Scientist: Part of the surface of UspA, a universal stress protein from Nitrosococcus, sets a strand's backbone hydrogen-bonding groups beside largely hydrophobic helix side chains. How does a 68-residue minibinder satisfy both kinds of chemistry?

The target is: MSAEFKIIIVPIDGSESSQRAARFGDSLAKATGRKMRFLYVFPATPNEVVGMSQLSREDIERAKEESARRALDKAHRAIGDPEREIEEQVLFGDPAEEIIRYIDYLAEQSEQPLVVMGRRGLSRIESLLLGSVSEKVIRYANGAVTIVQ

The starting binder is: VNPSDIIMGVKTKKHLIVFTPYEEGIGLVRVYKKDSDLLLEIKELDIKGKTAEETVLNFLEEAEKYAN

Colleague: Every structure and outcome here reflects a computed view of the interface, not a laboratory measurement. The binder's first strand pairs with the target's, with backbone hydrogen bonds from binder I7 and G9 to target I147 and V145. The binder's helix lies against target F24, L28 and their neighbours.

Scientist: Is the binder replacement V56->T likely to hurt the interaction?

Colleague: Yes, it is predicted to hurt. This helix valine rests against target F24 and L28, whereas threonine only grazes them, along with L114 and T146. Exchanging a methyl for a hydroxyl probably suits this greasy patch poorly. The starting design remains the current lead.

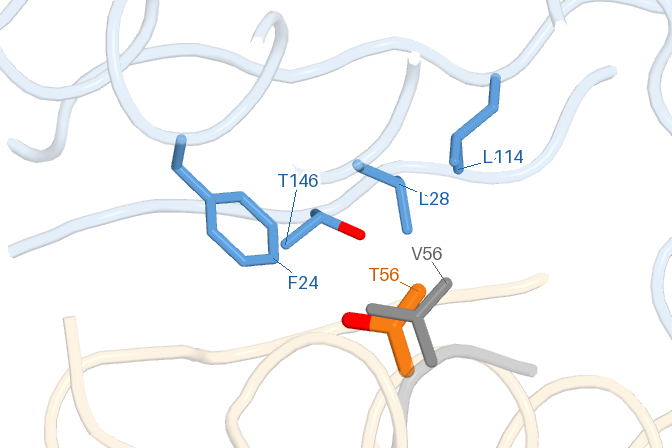
Binder V56->T near target F24, L28, L114 and T146, with the old side chain gray, the new one orange and target residues blue. In every panel, a dashed line is a polar contact in that particular model; the description keeps to bonds found in a majority of the models.

Scientist: Does I6->F make the binder stick better?

Colleague: No, predicted binding is worse. The strand isoleucine contacts target T146, while phenylalanine has no reliable placement. The ring may be too bulky, but that is uncertain.

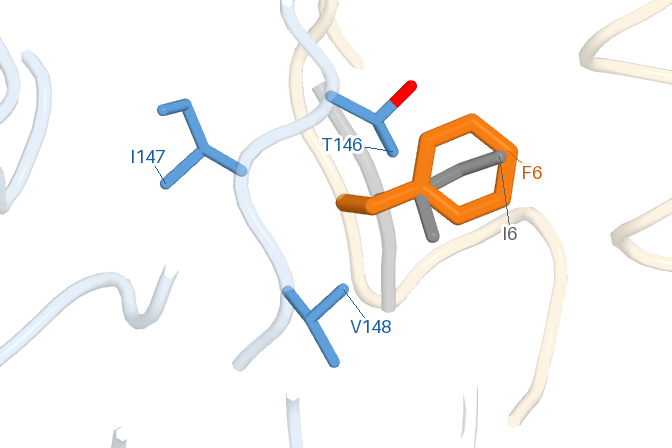
Binder I6->F near target T146, I147 and V148.

Scientist: Is binding preserved with M8->V?

Colleague: Yes, essentially preserved in the prediction. Both side chains reach target T146 from the binder's strand, so methionine's length seems dispensable. With no clear gain, the current lead keeps M8.

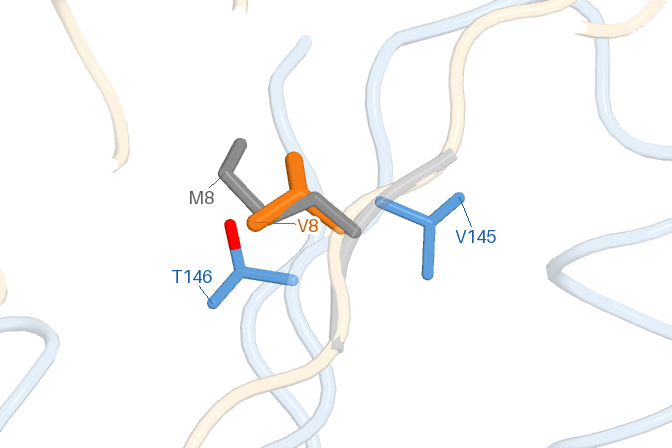
Binder M8->V near target V145 and T146.

Scientist: Is T12->F tolerated without loss of affinity?

Colleague: Yes, and predicted affinity improves greatly. In this loop, threonine brushes target M1 and phenylalanine brushes A3, while binder I7 gains contact with target Q149. Those modest changes don't explain so large a gain. This candidate becomes the current lead.

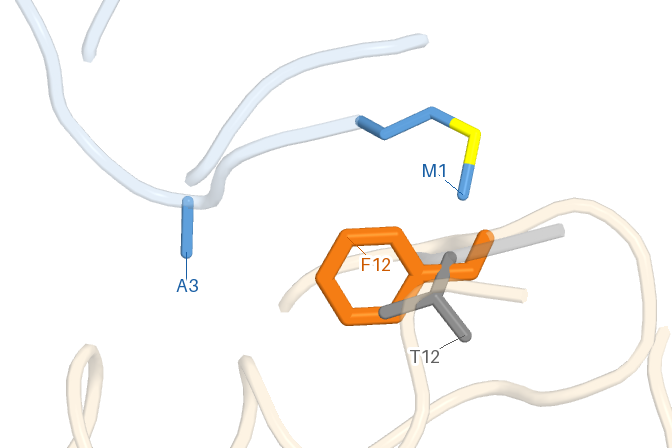
Binder T12->F near target M1 and A3.

Scientist: With F12 carried forward, would K11->E hurt the interaction?

Colleague: Yes, modelled binding weakens. The strand lysine lies against target Y140 and hydrogen-bonds to its backbone; glutamate contacts R139 instead. Binder D37 loses its salt bridge to that arginine, and binder I7 its packing against target I147. A second negative charge may compete with D37.

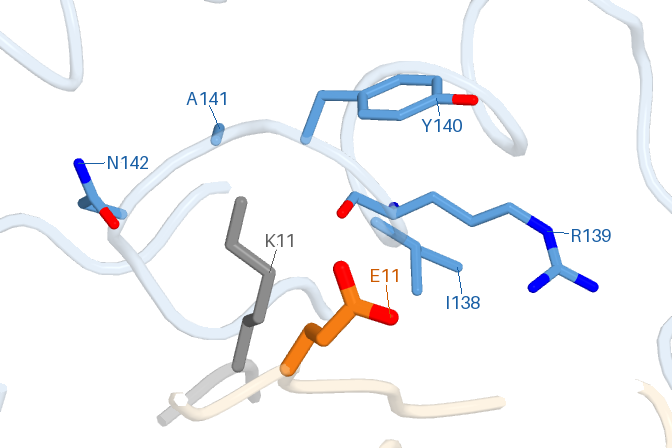
Binder K11->E near target R139, Y140 and N142.

Scientist: Does L57->Y improve binding?

Colleague: No, predicted binding is far worse. Either helix residue touches target T32, but binder E53 loses contact with target A31. The larger ring may disturb how the helix sits.

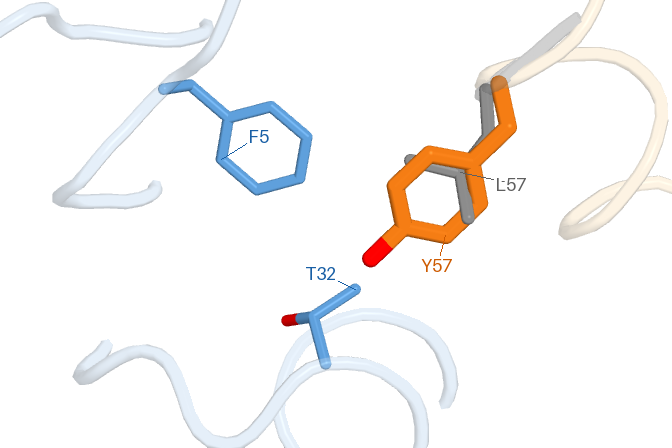
Binder L57->Y near target F5 and T32.

Scientist: Does binding hold up with A52->I?

Colleague: No, it is predicted to fall sharply. The helix alanine sits against target F24, and isoleucine cannot be placed with confidence. There may be little room beyond a methyl group.

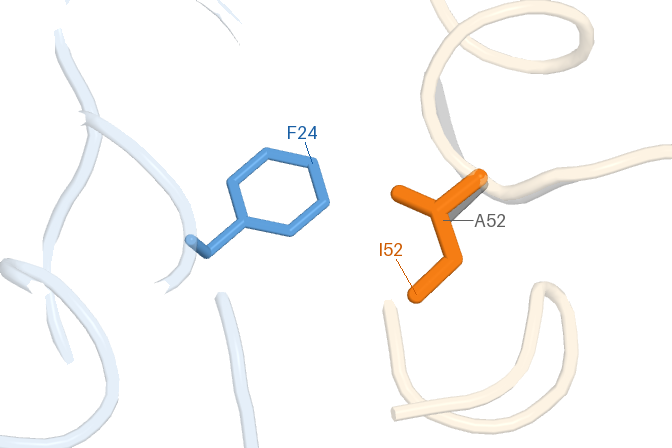
Binder A52->I near target F24.

Scientist: Can the binder take V1->L without losing affinity?

Colleague: No, computed affinity drops. Both residues, at the binder's tip, contact target F24 and V148, so the contacts leave the loss unexplained.

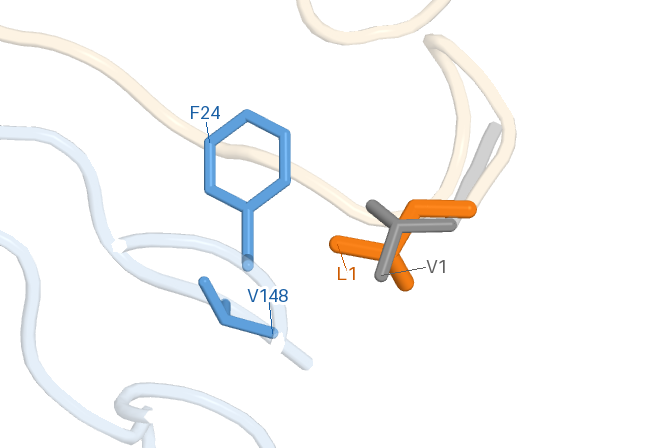
Binder V1->L near target F24 and V148.

Scientist: Is E53->D likely to harm the interaction?

Colleague: Yes, the predicted harm is large. From the helix, glutamate lies across target F24, S27, L28 and A31 and hydrogen-bonds to S27. Aspartate keeps only that bond and the L28 contact, and binder I7 loses target Q149. Since the charge is unchanged, the extra methylene probably matters.

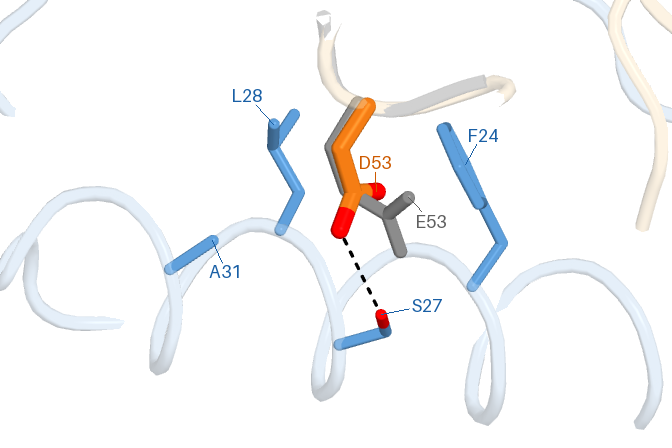
Binder E53->D near target F24, S27, L28 and A31.

Scientist: Does G9->D + E53->D give a tighter hold?

Colleague: No, predicted binding is much worse. Binder D9 keeps glycine's backbone bond to target V145 and adds contact with I138. Binder D53 retains glutamate's contacts except target F24. Binder K11 trades its backbone bond with target Y140 for bonds with I138 and A141 and touches R139, while binder I7 loses packing against target I147 and Q149. Because E53->D alone is already very costly, the effect of G9->D is unclear.

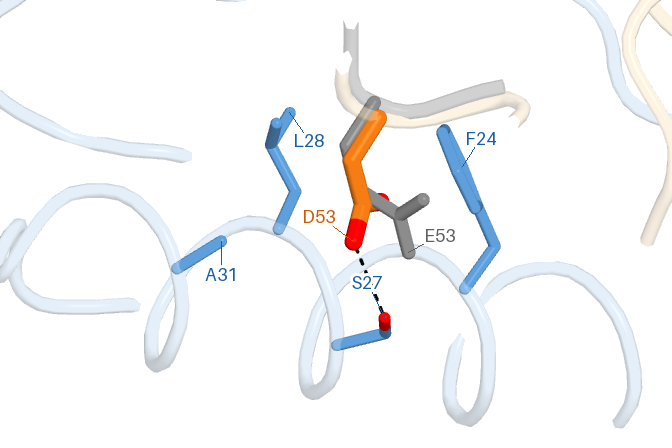
Binder E53->D in the paired candidate, near target F24, S27, L28 and A31.

Scientist: Is binding preserved in the A52->T candidate?

Colleague: No, it is greatly reduced in the prediction. Threonine meets target F24 as alanine does, though binder I7 loses target Q149. Its branching or its hydroxyl may be unwelcome against the ring.

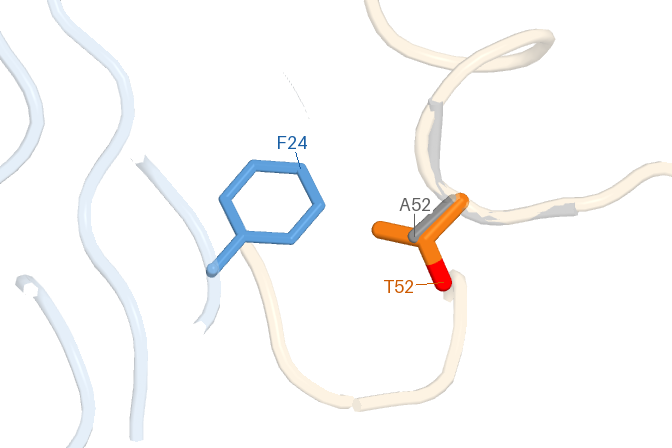
Binder A52->T near target F24.

Scientist: Is A52->L tolerated?

Colleague: No, expected affinity falls steeply. Where alanine rests on target F24, leucine's position is unresolved. Polar and nonpolar replacements here all fare badly, which points to size as the shared problem.

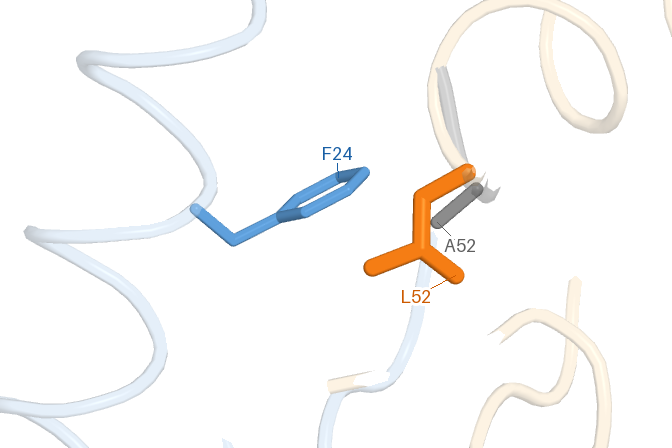
Binder A52->L near target F24.

Scientist: Would K11->R weaken the interaction?

Colleague: No, it is predicted to help. Arginine keeps lysine's contact with target Y140, bonds to the backbone of R139 instead of Y140, touches A141 and hydrogen-bonds to N142. Its broad guanidinium group plausibly serves more partners while staying positive. Although binder I7 loses target Q149 and binder V56 loses target L28, this candidate, carrying R11 and F12, becomes the current lead.

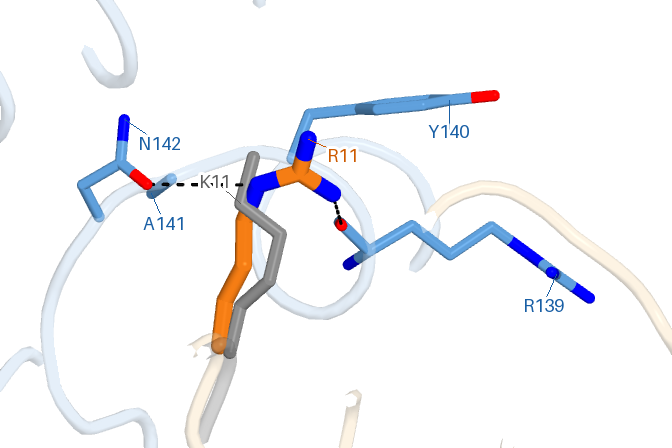
Binder K11->R near target R139, Y140, A141 and N142.

Scientist: Does E53->L make that design stick better?

Colleague: No, modelled binding is far worse. Leucine still covers target F24, S27 and L28, but loses A31 and the S27 hydrogen bond, and binder L57 loses target T32. Binder R11 gains a backbone bond with target Y140, and binder L16 a contact with target R139, without making up the difference. Taken with aspartate, this suggests the position needs both reach and a polar tip.

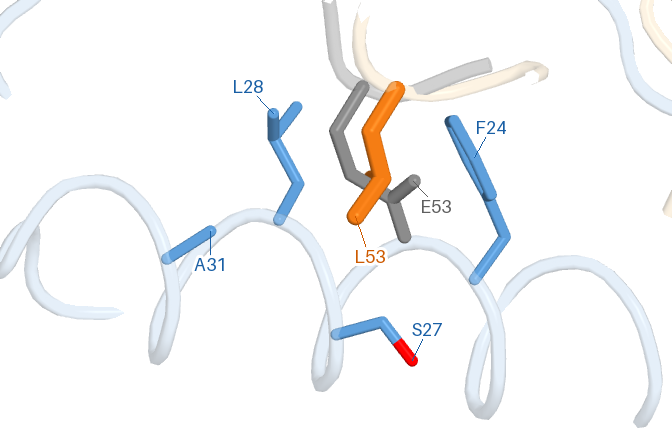
Binder E53->L near target F24, S27, L28 and A31.

Scientist: Is binding maintained with I7->H?

Colleague: No, it is predicted to drop a long way. Histidine keeps the strand's backbone bond to target I147 and adds packing against it. Binder V56 regains target L28, while binder R11 loses target A141. These contacts hardly explain the drop, though a polar ring may suit the hydrophobic surroundings poorly.

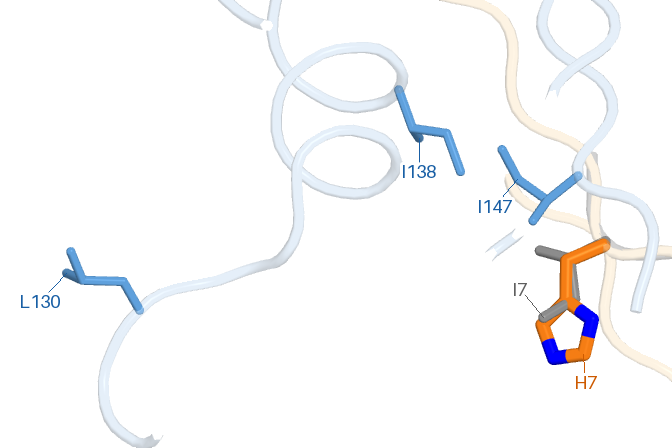
Binder I7->H near target L130, I138 and I147.

Scientist: Is M8->I + E23->K tolerated without loss of affinity?

Colleague: Yes, and computed affinity even improves. Isoleucine contacts target T146 as methionine does, and position 23, on the binder's second strand, makes no lasting target contact with either residue. Isoleucine's preference for strands or the charge reversal could contribute, but neither replacement is isolated. Both pass into the current lead.

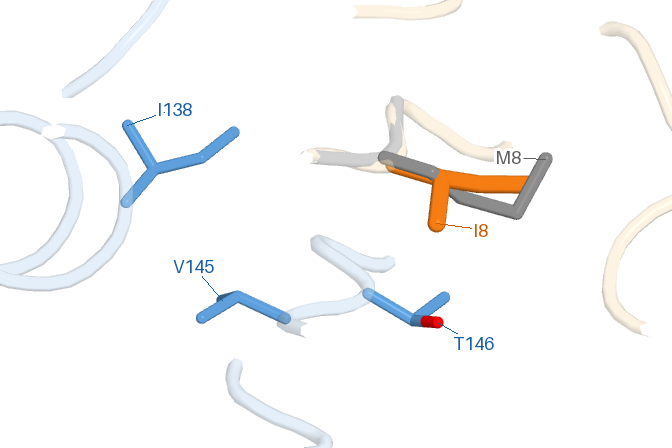
Binder M8->I near target I138, V145 and T146.

Scientist: Is I7->S likely to hurt?

Colleague: Yes, predicted binding weakens. Serine keeps the backbone bond to target I147 but loses the packing that isoleucine makes there in the current lead. As with histidine, a polar side chain seems a poor substitute, so I7 stays.

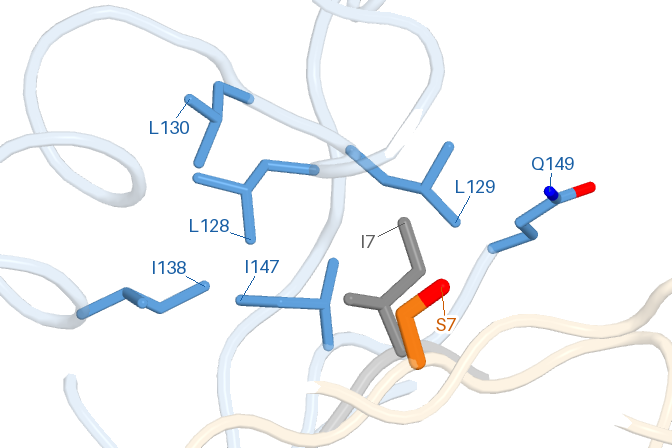
Binder I7->S near target L130, I138, I147 and Q149.

Scientist: Which design comes out best overall?

Colleague: The one carrying M8->I + K11->R + T12->F + E23->K. Its predicted binding is far better than the starting design's, and its interface is modelled with confidence.

Its sequence is: VNPSDIIIGVRFKKHLIVFTPYKEGIGLVRVYKKDSDLLLEIKELDIKGKTAEETVLNFLEEAEKYAN

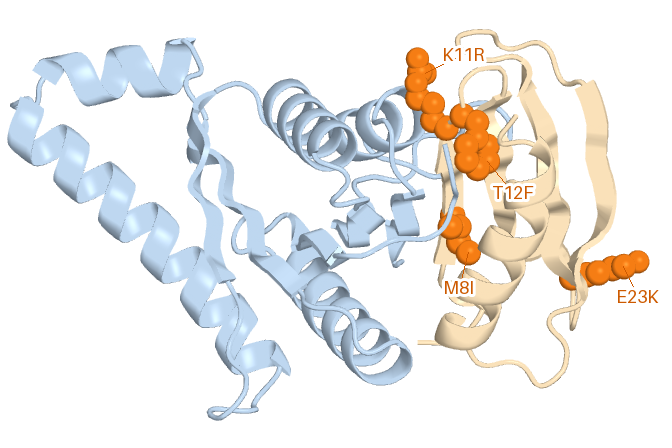
The final complex, with the target pale blue, the binder pale orange and side chains that differ from the start as orange spheres.

Scientist: What does this target want from a binder?

Colleague: The predictions favor backbone pairing from binder D5, I7 and G9 to target Q149, I147 and V145, with aliphatic side chains at binder positions 6 to 8. They prefer arginine at binder position 11, reaching target R139 through N142, and phenylalanine at 12, which in the final complex lies against target M1, S2 and A3. Binder D37 supplies a salt bridge to target R139. Binder I8 and K23 are supported only as a pair.

On the binder's helix, they favor a small alanine at 52 and a nonpolar valine at 56 against target F24, with glutamate at 53 providing both packing and a hydrogen bond to target S27. They argue against anything larger at binder position 52, a shorter or purely hydrophobic side chain at 53, polar residues at 7 or 56, negative charge at 11, aromatic rings at 6 or 57, and leucine at 1.